# Side-chain replacements in a minibinder against a DUF4446 protein

A phenylalanine, set among aliphatic side chains on a group of strands, marked the binding site on the DUF4446 domain-containing protein from Caldisalinibacter kiritimatiensis. The starting binder was a helical protein of 89 residues. All structures and binding effects were computed, not measured.

Target sequence: MKNVKNELVNIKEYCKDIDSRLKLSVQKVGIIRYNAFDDMGSDLSFSIALLDENLNGVVISTIFGRNESNTYAKPIIEGKSKYNLSVEELQAIDKAKENGMSSRIATRVS

Starting binder: SPTRREIIRRLVKLIAEAAEEEGFEDPPLVAVAVAFAIARMLRRQYGVSKETAERYLRLAGEVTEEETGELSPRAERVFRSGLKRLRRQ

Predicted starting complex, target first:
């Protein structure tokens, strides 16, 4: 009884927490473009880090194929993940850290 | 507290601005692709219902069009493919 109820509550609360973090606290965004396939919609292939000021959030990689995109999301906690991160995912996180001045992005030339 | 639509609008703007700065030719396409990735993560990793994940993606697509104008044919295809893939599961 407690086991099932606790699992349901934990899942619901975790989903709320993730949603809230992504929607309310994302302050640092870094994106790396790369060519997964040189001549086949390569501009869509990217890794993007969406992080709060504590470097908690998510890194997402999308590789565009002909019929469908393949996407992978990895949670980030304090700038690290329990999953292996690709070079591009690490670069996206590093770029998001540099954009830790994200409130200043609007004051840049663009 | 901001509404769910306003929160998603902030995310869409941040993503599109980052994509534009990185030189993407179609920043709204990036925003839609990211929205699908988040919706799929919520479904597969966090057990969010199919209906909730679909509603998130629909709202993100609507907000993206409001912020950037009509989606390109490619962005529209990615959006609709994302909806179909969420519905199958």
């Amino acid at each position: 009884m407690k086991n099932v109820k606790n699992e349901l509550v934990n899942i619901k609360e975790y989903c709320k927490d993730i949603d809230s973090r992504l929607k309310l606290s994302v302050q640092k965004v870094g994106i790396i473009r790369y060519n997964a396939f040189d001549d086949m919609g390569s501009d869509l292939s990217f890794s993007i880090a969406l992080l709060d000021e504590n470097l908690n959030g998510v890194v997402i990689s999308t590789i565009f194929g002909r019929n469908e995109s393949n996407t992978y999301a990895k949670p980030i906690i304090e700038g690290k993940s329990k999953y292996n991160l690709s070079v591009e995912e690490l670069q996206a996180i590093d770029k998001a850290k540099e954009n830790g001045m994200s409130s200043r992005i609007a004051t840049r030339v663009s | 507290s901001p509404t769910r639509r306003e929160i998603i609008r902030r995310l869409v703007k941040l993503i599109a601005e980052a994509a534009e700065e990185e030189g993407f030719e179609d920043p709204p396409l990036v925003a839609v692709a990211v929205a699908f990735a988040i919706a799929r993560m919520l479904r597969r990793q966090y057990g969010v219902s199919k209906e909730t994940a679909e509603r998130y993606l629909r709202l993100a697509g609507e907000v993206t069009e409001e912020e950037t104008g009509e989606l390109s044919p490619r962005a529209e295809r990615v959006f609709r493919s994302g909806l179909k893939r969420l519905r199958r599961q």

Replacements refer to binder positions. Each variant was compared with the parent sequence, meaning the best design up to that point.

## Helix 1 and helix 4

In I7Q/V78D, the original isoleucine lay against target K23 and the valine against target F64. Given these replacements, the variant was expected to surpass the starting binder, and it became the parent sequence. Q7 stayed against target K23, while D78 hydrogen-bonded to target S69. Polar side chains may have suited these loop residues, although neither replacement was tested alone.

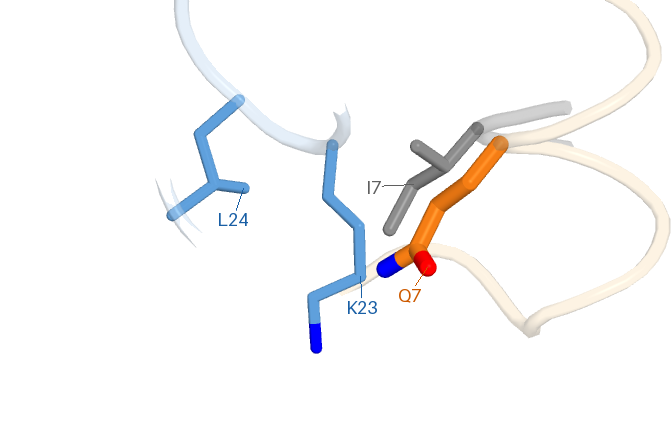
I7Q beside target K23 and L24, with the old side chain gray, the new one orange and target residues blue. Only one of the repeated predictions is pictured each time, with dashes for its possible hydrogen bonds; the discussion ignores those that don't recur across predictions.

R4F/Q7Y/L11H/E22N altered the salt bridges from R4 to target D19 and from E22 to target K95, along with the contacts of Q7 with target K23 and, marginally, L11 with target L50. Once these replacements were made, the predicted grip was far looser. Y7 kept its contact, H11 bonded to the backbone of target L22, and N22 hydrogen-bonded to target K95. Losing the charge pairs probably outweighed these bonds.

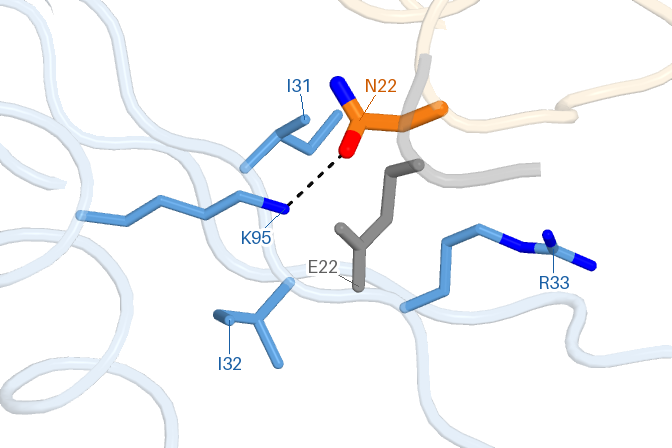
E22N with target I31, R33 and K95.

## The strand surface around target F46

V30M/G47F replaced a valine resting on target F46 and a loop glycine that grazed target I11. The mutant was predicted to bind far less avidly than the parent sequence. M30 reached target I31 as well as F46, and F47 found no stable partner. The contacts did not explain the decline, though the loop may have needed glycine's flexibility.

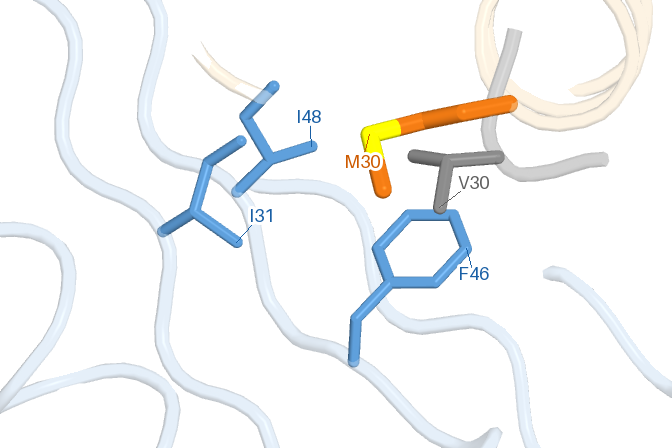
V30M with target I31, F46 and I48.

Before Q7V/V34I/L42M/R85K, Q7 touched target K23, V34 touched target F46, R85 hydrogen-bonded to target S69, and L42 had no lasting contact. Under these replacements, computed binding was far worse. The binder could not be placed reliably, leaving the cause unresolved.

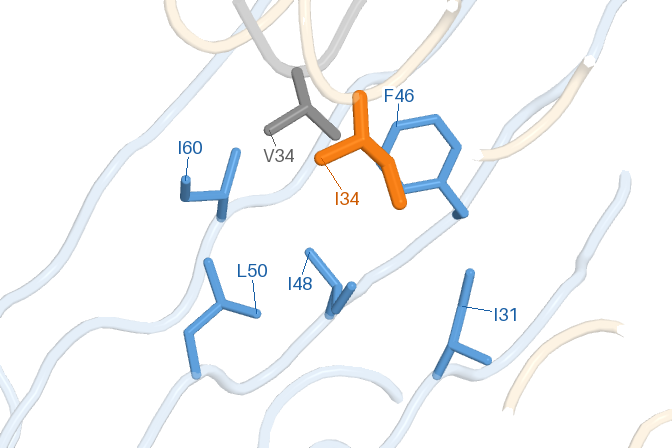
V34I with target F46, I48, L50 and I60.

E22Q/G23P/V34M/Y46N changed the glutamate paired with target K95, the glycine near target R33, the valine on target F46 and the tyrosine against target Y14 and I18. The variant was expected to fall far short of the parent sequence. No dependable binding geometry emerged. Proline may have distorted the turn after helix 1, but lost charge or altered packing was equally plausible.

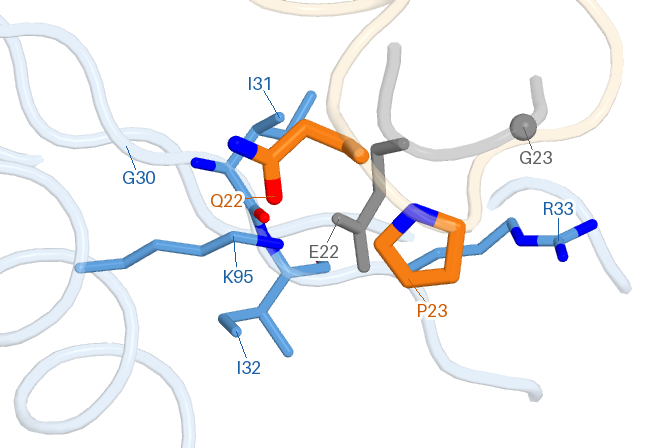
E22Q/G23P laid onto the earlier design's pose, near target I31, R33 and K95.

## The target helix and the edge near target F64

R4L/Q7V replaced the arginine paired with target D19 and the glutamine on target K23. With this pair in place, the modelled grip was looser than that of the parent sequence. L4 now met target C15 and V7 met target D19, contacts that apparently did not compensate for the lost polar groups.

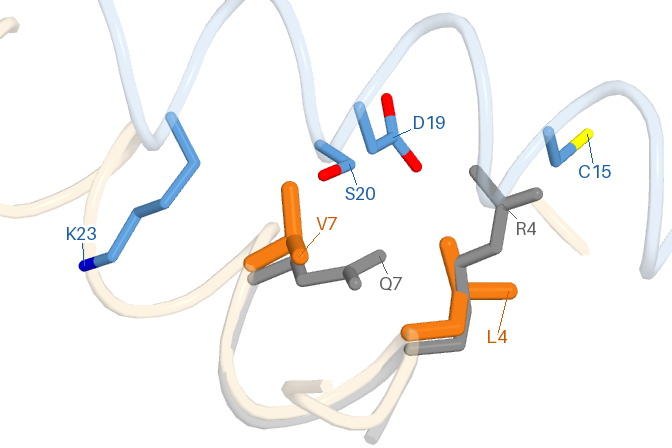
R4L/Q7V near target C15, D19 and K23, with the old binder laid onto the new pose.

In L29A/A37S, the leucine had rested on target F64 and the alanine on target I60 and T71. The mutant was predicted to bind less avidly. A29 lost contact, S37 hydrogen-bonded to target T62, and the binder shifted, drawing its F24 and V30 off target F46. The new bond seemed a poor exchange for nonpolar packing.

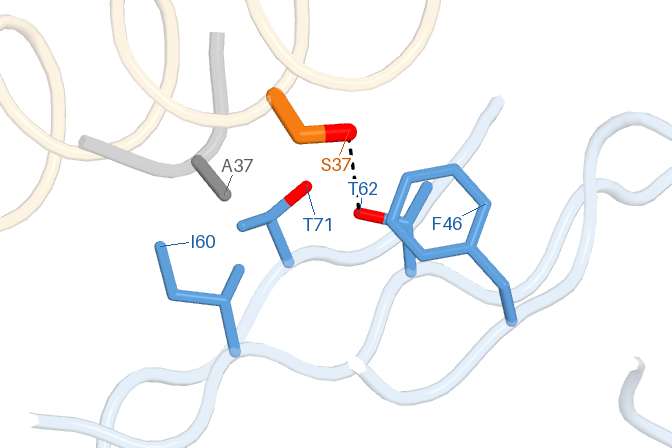
A37S with target F46, I60, T62 and T71.

R4A/A19L/L29F/V48I involved the R4 salt bridge to target D19, the L29 contact with target F64, and glancing contacts of A19 and V48 with target I31 and C15, respectively. Under this set, predicted binding was far worse. No reliable complex was obtained, so crowding by the larger side chains remained a conjecture.

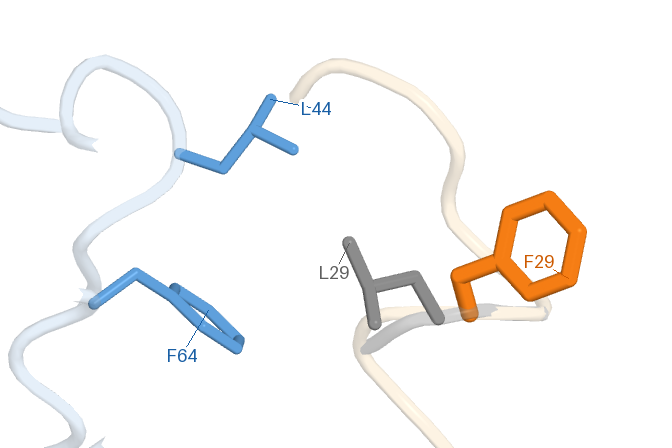
L29F laid onto the earlier design's pose, beside target L44 and F64.

R40H/Y46L replaced an arginine that brushed target T71 and the tyrosine against target Y14 and I18. Given these replacements, the variant was expected to fall short of the parent sequence. H40 made no lasting contact, and L46 lay against target C15 and K16 instead. The aromatic ring may have fitted this helix better.

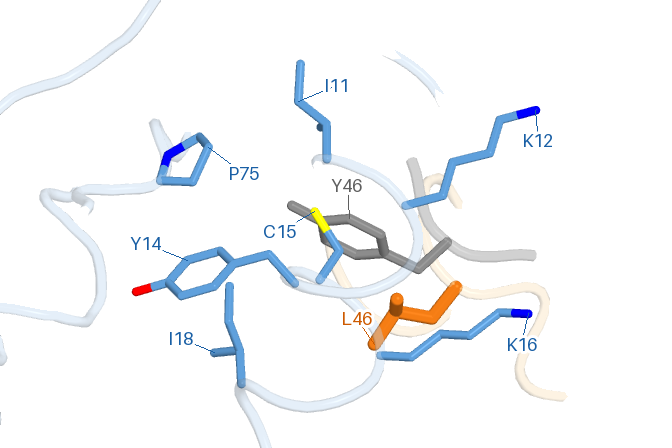
Y46L with target Y14, C15, K16 and I18.

Before I15V/F24I/L29N/R85D, I15 touched target I48, F24 spanned target I31, R33 and F46, L29 touched target F64, and R85 bonded to target S69. Once the replacements were made, the predicted grip was far looser. V15 kept its contact, but I24 no longer reached target F46, N29 only grazed target F64, and D85 disengaged. Reduced coverage of the target's aromatic rings probably contributed.

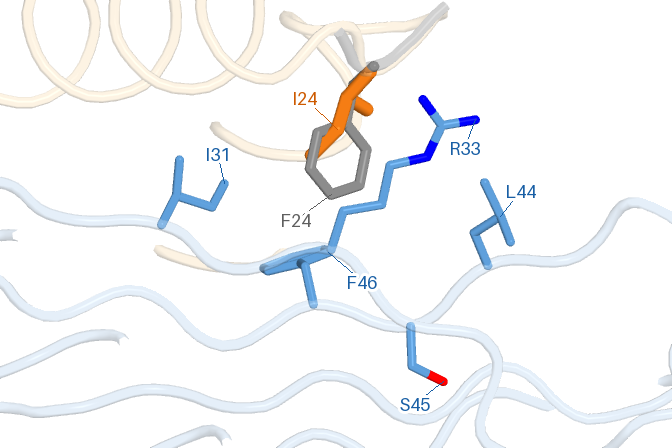
F24I with target I31, R33 and F46.

## The contact face of helix 2

V34T/Y46P again changed the valine on target F46 and the tyrosine on target Y14 and I18. The mutant was predicted to bind far less avidly. Its placement was uncertain, but a hydroxyl on a nonpolar surface and a proline within a helix were both plausible liabilities.

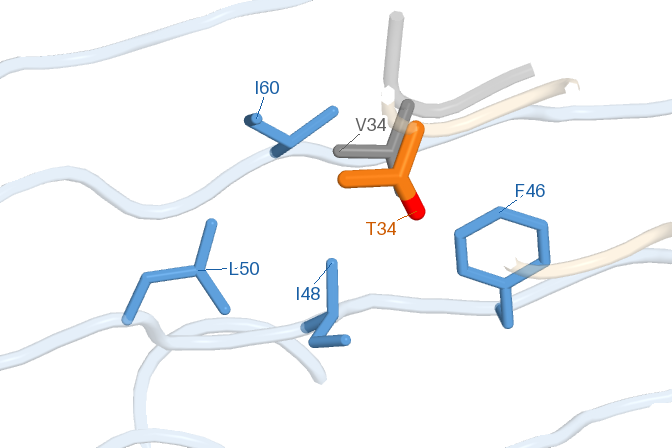
V34T with target F46, I48, L50 and I60.

L29I/Q45Y replaced the leucine on target F64 and a glutamine that skimmed target A73. Under this pair, computed binding was far worse. I29 lost its contact, and Y45 only brushed target A73 and Y83. Binder V34 moved from target F46 to I48 and binder A37 left target T71, suggesting that helix 2 sat less well.

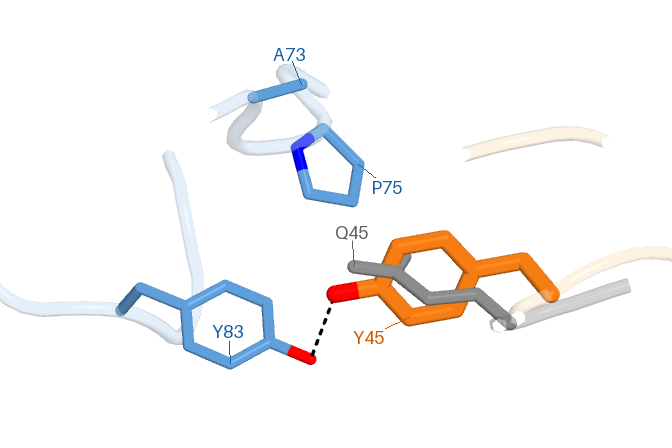
Q45Y near target A73, P75 and Y83, with the old binder laid onto the new pose.

Before R10S/G23E/A37F/Y46I, R10 bonded to the backbone of target V26, G23 grazed target R33, A37 met target I60 and T71, and Y46 met target Y14 and I18. The variant was expected to fall far short of the parent sequence. It had no trustworthy bound arrangement. Among several possible causes, phenylalanine may have been too large for position 37.

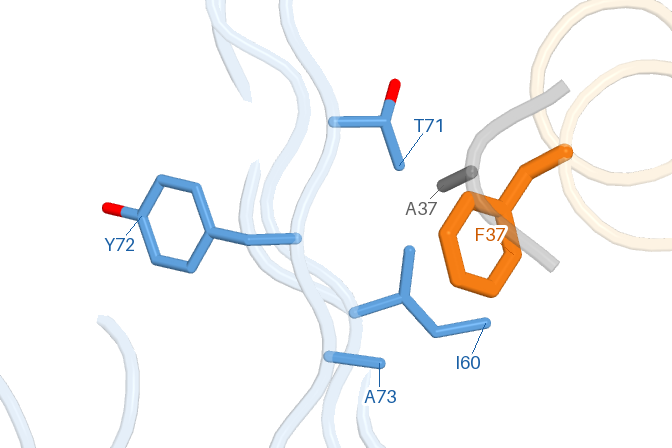
A37F with target I60, T71 and A73.

Q7W/A37Q enlarged the glutamine on target K23 and the alanine on target I60 and T71. With both replacements made, the modelled grip was far looser. Both positions kept their partners, and Q37 added a hydrogen bond to target T71. However, the binder shifted, and its L29, F36 and D78 lost target F64, T71 and S69, respectively, consistent with limited room at position 37.

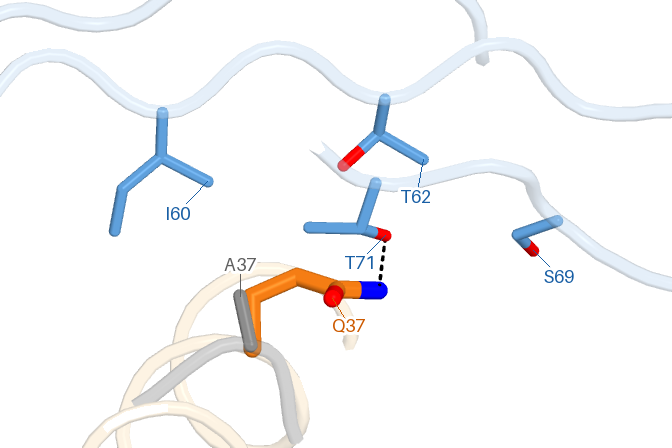
A37Q with target I60, T62 and T71.

## Helices 1 and 2 across the strands

L14R/M41F replaced a leucine that scarcely reached target V26 and V29 and a methionine on target A73. The mutant was predicted to bind more avidly and became the parent sequence. R14 lay along target V29 and bonded to the backbone of target Q27, while F41 covered target V58, A73 and P75. Binder E22 and G23 gained bonds to target R33, although R10 lost its bond to target V26. Arginine's reach and the ring's broader surface may both have helped.

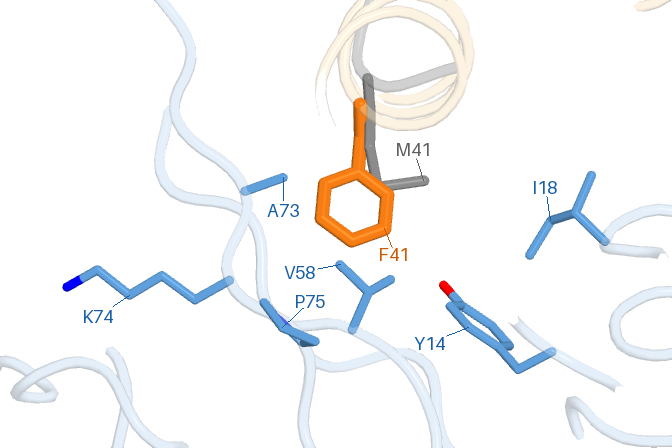
M41F with target V58, A73 and P75.

In Q7S/R40F, the glutamine had touched target K23 and the arginine had brushed target T71. Under these replacements, predicted binding was far worse. Neither new residue held a contact, and binder R74 and R77 lost hydrogen bonds to target R66 and N67. Serine was probably too short, but the distant losses had no evident explanation.

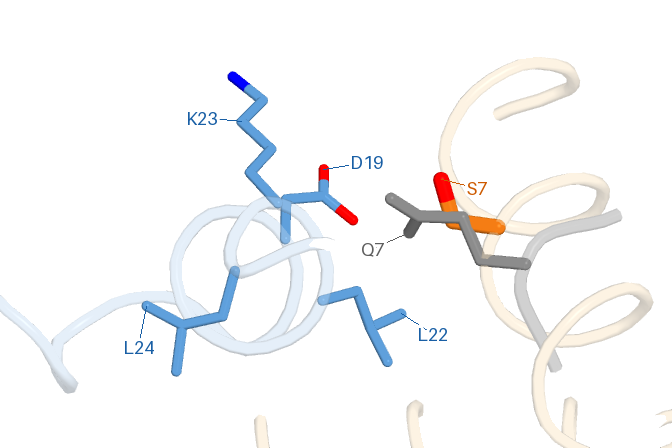
Q7S with target D19, L22, K23 and L24.

Before R4L/A33N/A37G/T52D, R4 paired with target D19, A33 touched target F46 and F64, A37 touched target I60 and T71, and T52 had no stable partner. Given these replacements, the variant was expected to surpass the parent sequence, and it was retained. L4 lay against target D19, L22 and K23, N33 against target F46 and T62, and D52 against target L22, while G37 only skimmed the strands. Binder R55 took over the salt bridge to target D19, which may explain why R4L was tolerated here although R4L/Q7V had fared worse. No replacement could be credited individually.

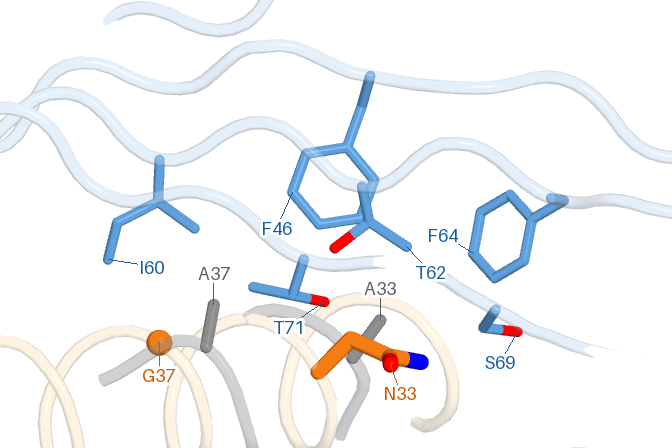
A33N/A37G with target F46, I60, T62, F64 and T71.

## The complete interface

The best design carried R4L/I7Q/L14R/A33N/A37G/M41F/T52D/V78D. It was predicted to bind far better than the starting binder, with a confidently modelled interface.

Final binder: SPTLREQIRRLVKRIAEAAEEEGFEDPPLVAVNVAFGIARFLRRQYGVSKEDAERYLRLAGEVTEEETGELSPRAERDFRSGLKRLRRQ

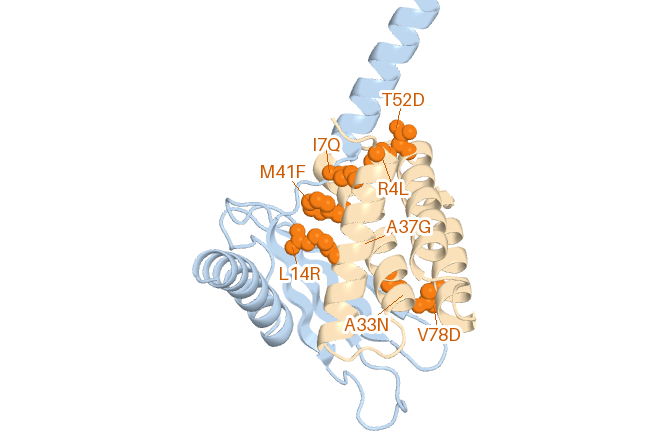
The final complex, with the target pale blue, the binder pale orange and side chains that differ from the start as orange spheres.

Because replacements always came in groups, preferences at single positions remained inferences. The predictions favored a nonpolar center, with binder F24, V30 and V34 on target F46, I15 on target I48, leucine at 29 on target F64, and an aromatic ring at 41 over target V58 and P75. Position 37 appeared to need alanine or glycine.

Around that center, the predictions favored polar side chains with sufficient reach: glutamine at 7 beside target K23, arginine at 14 for the backbone of target V26 and Q27, glutamate at 22 for target K95, D78 and R85 for target S69, and an arginine paired with target D19. They disfavored variants that enlarged position 37, neutralized E22, or replaced L29, V34 or Y46, even with similar residues. New hydrogen bonds did not rescue variants in which the binder shifted and lost packing on the strands.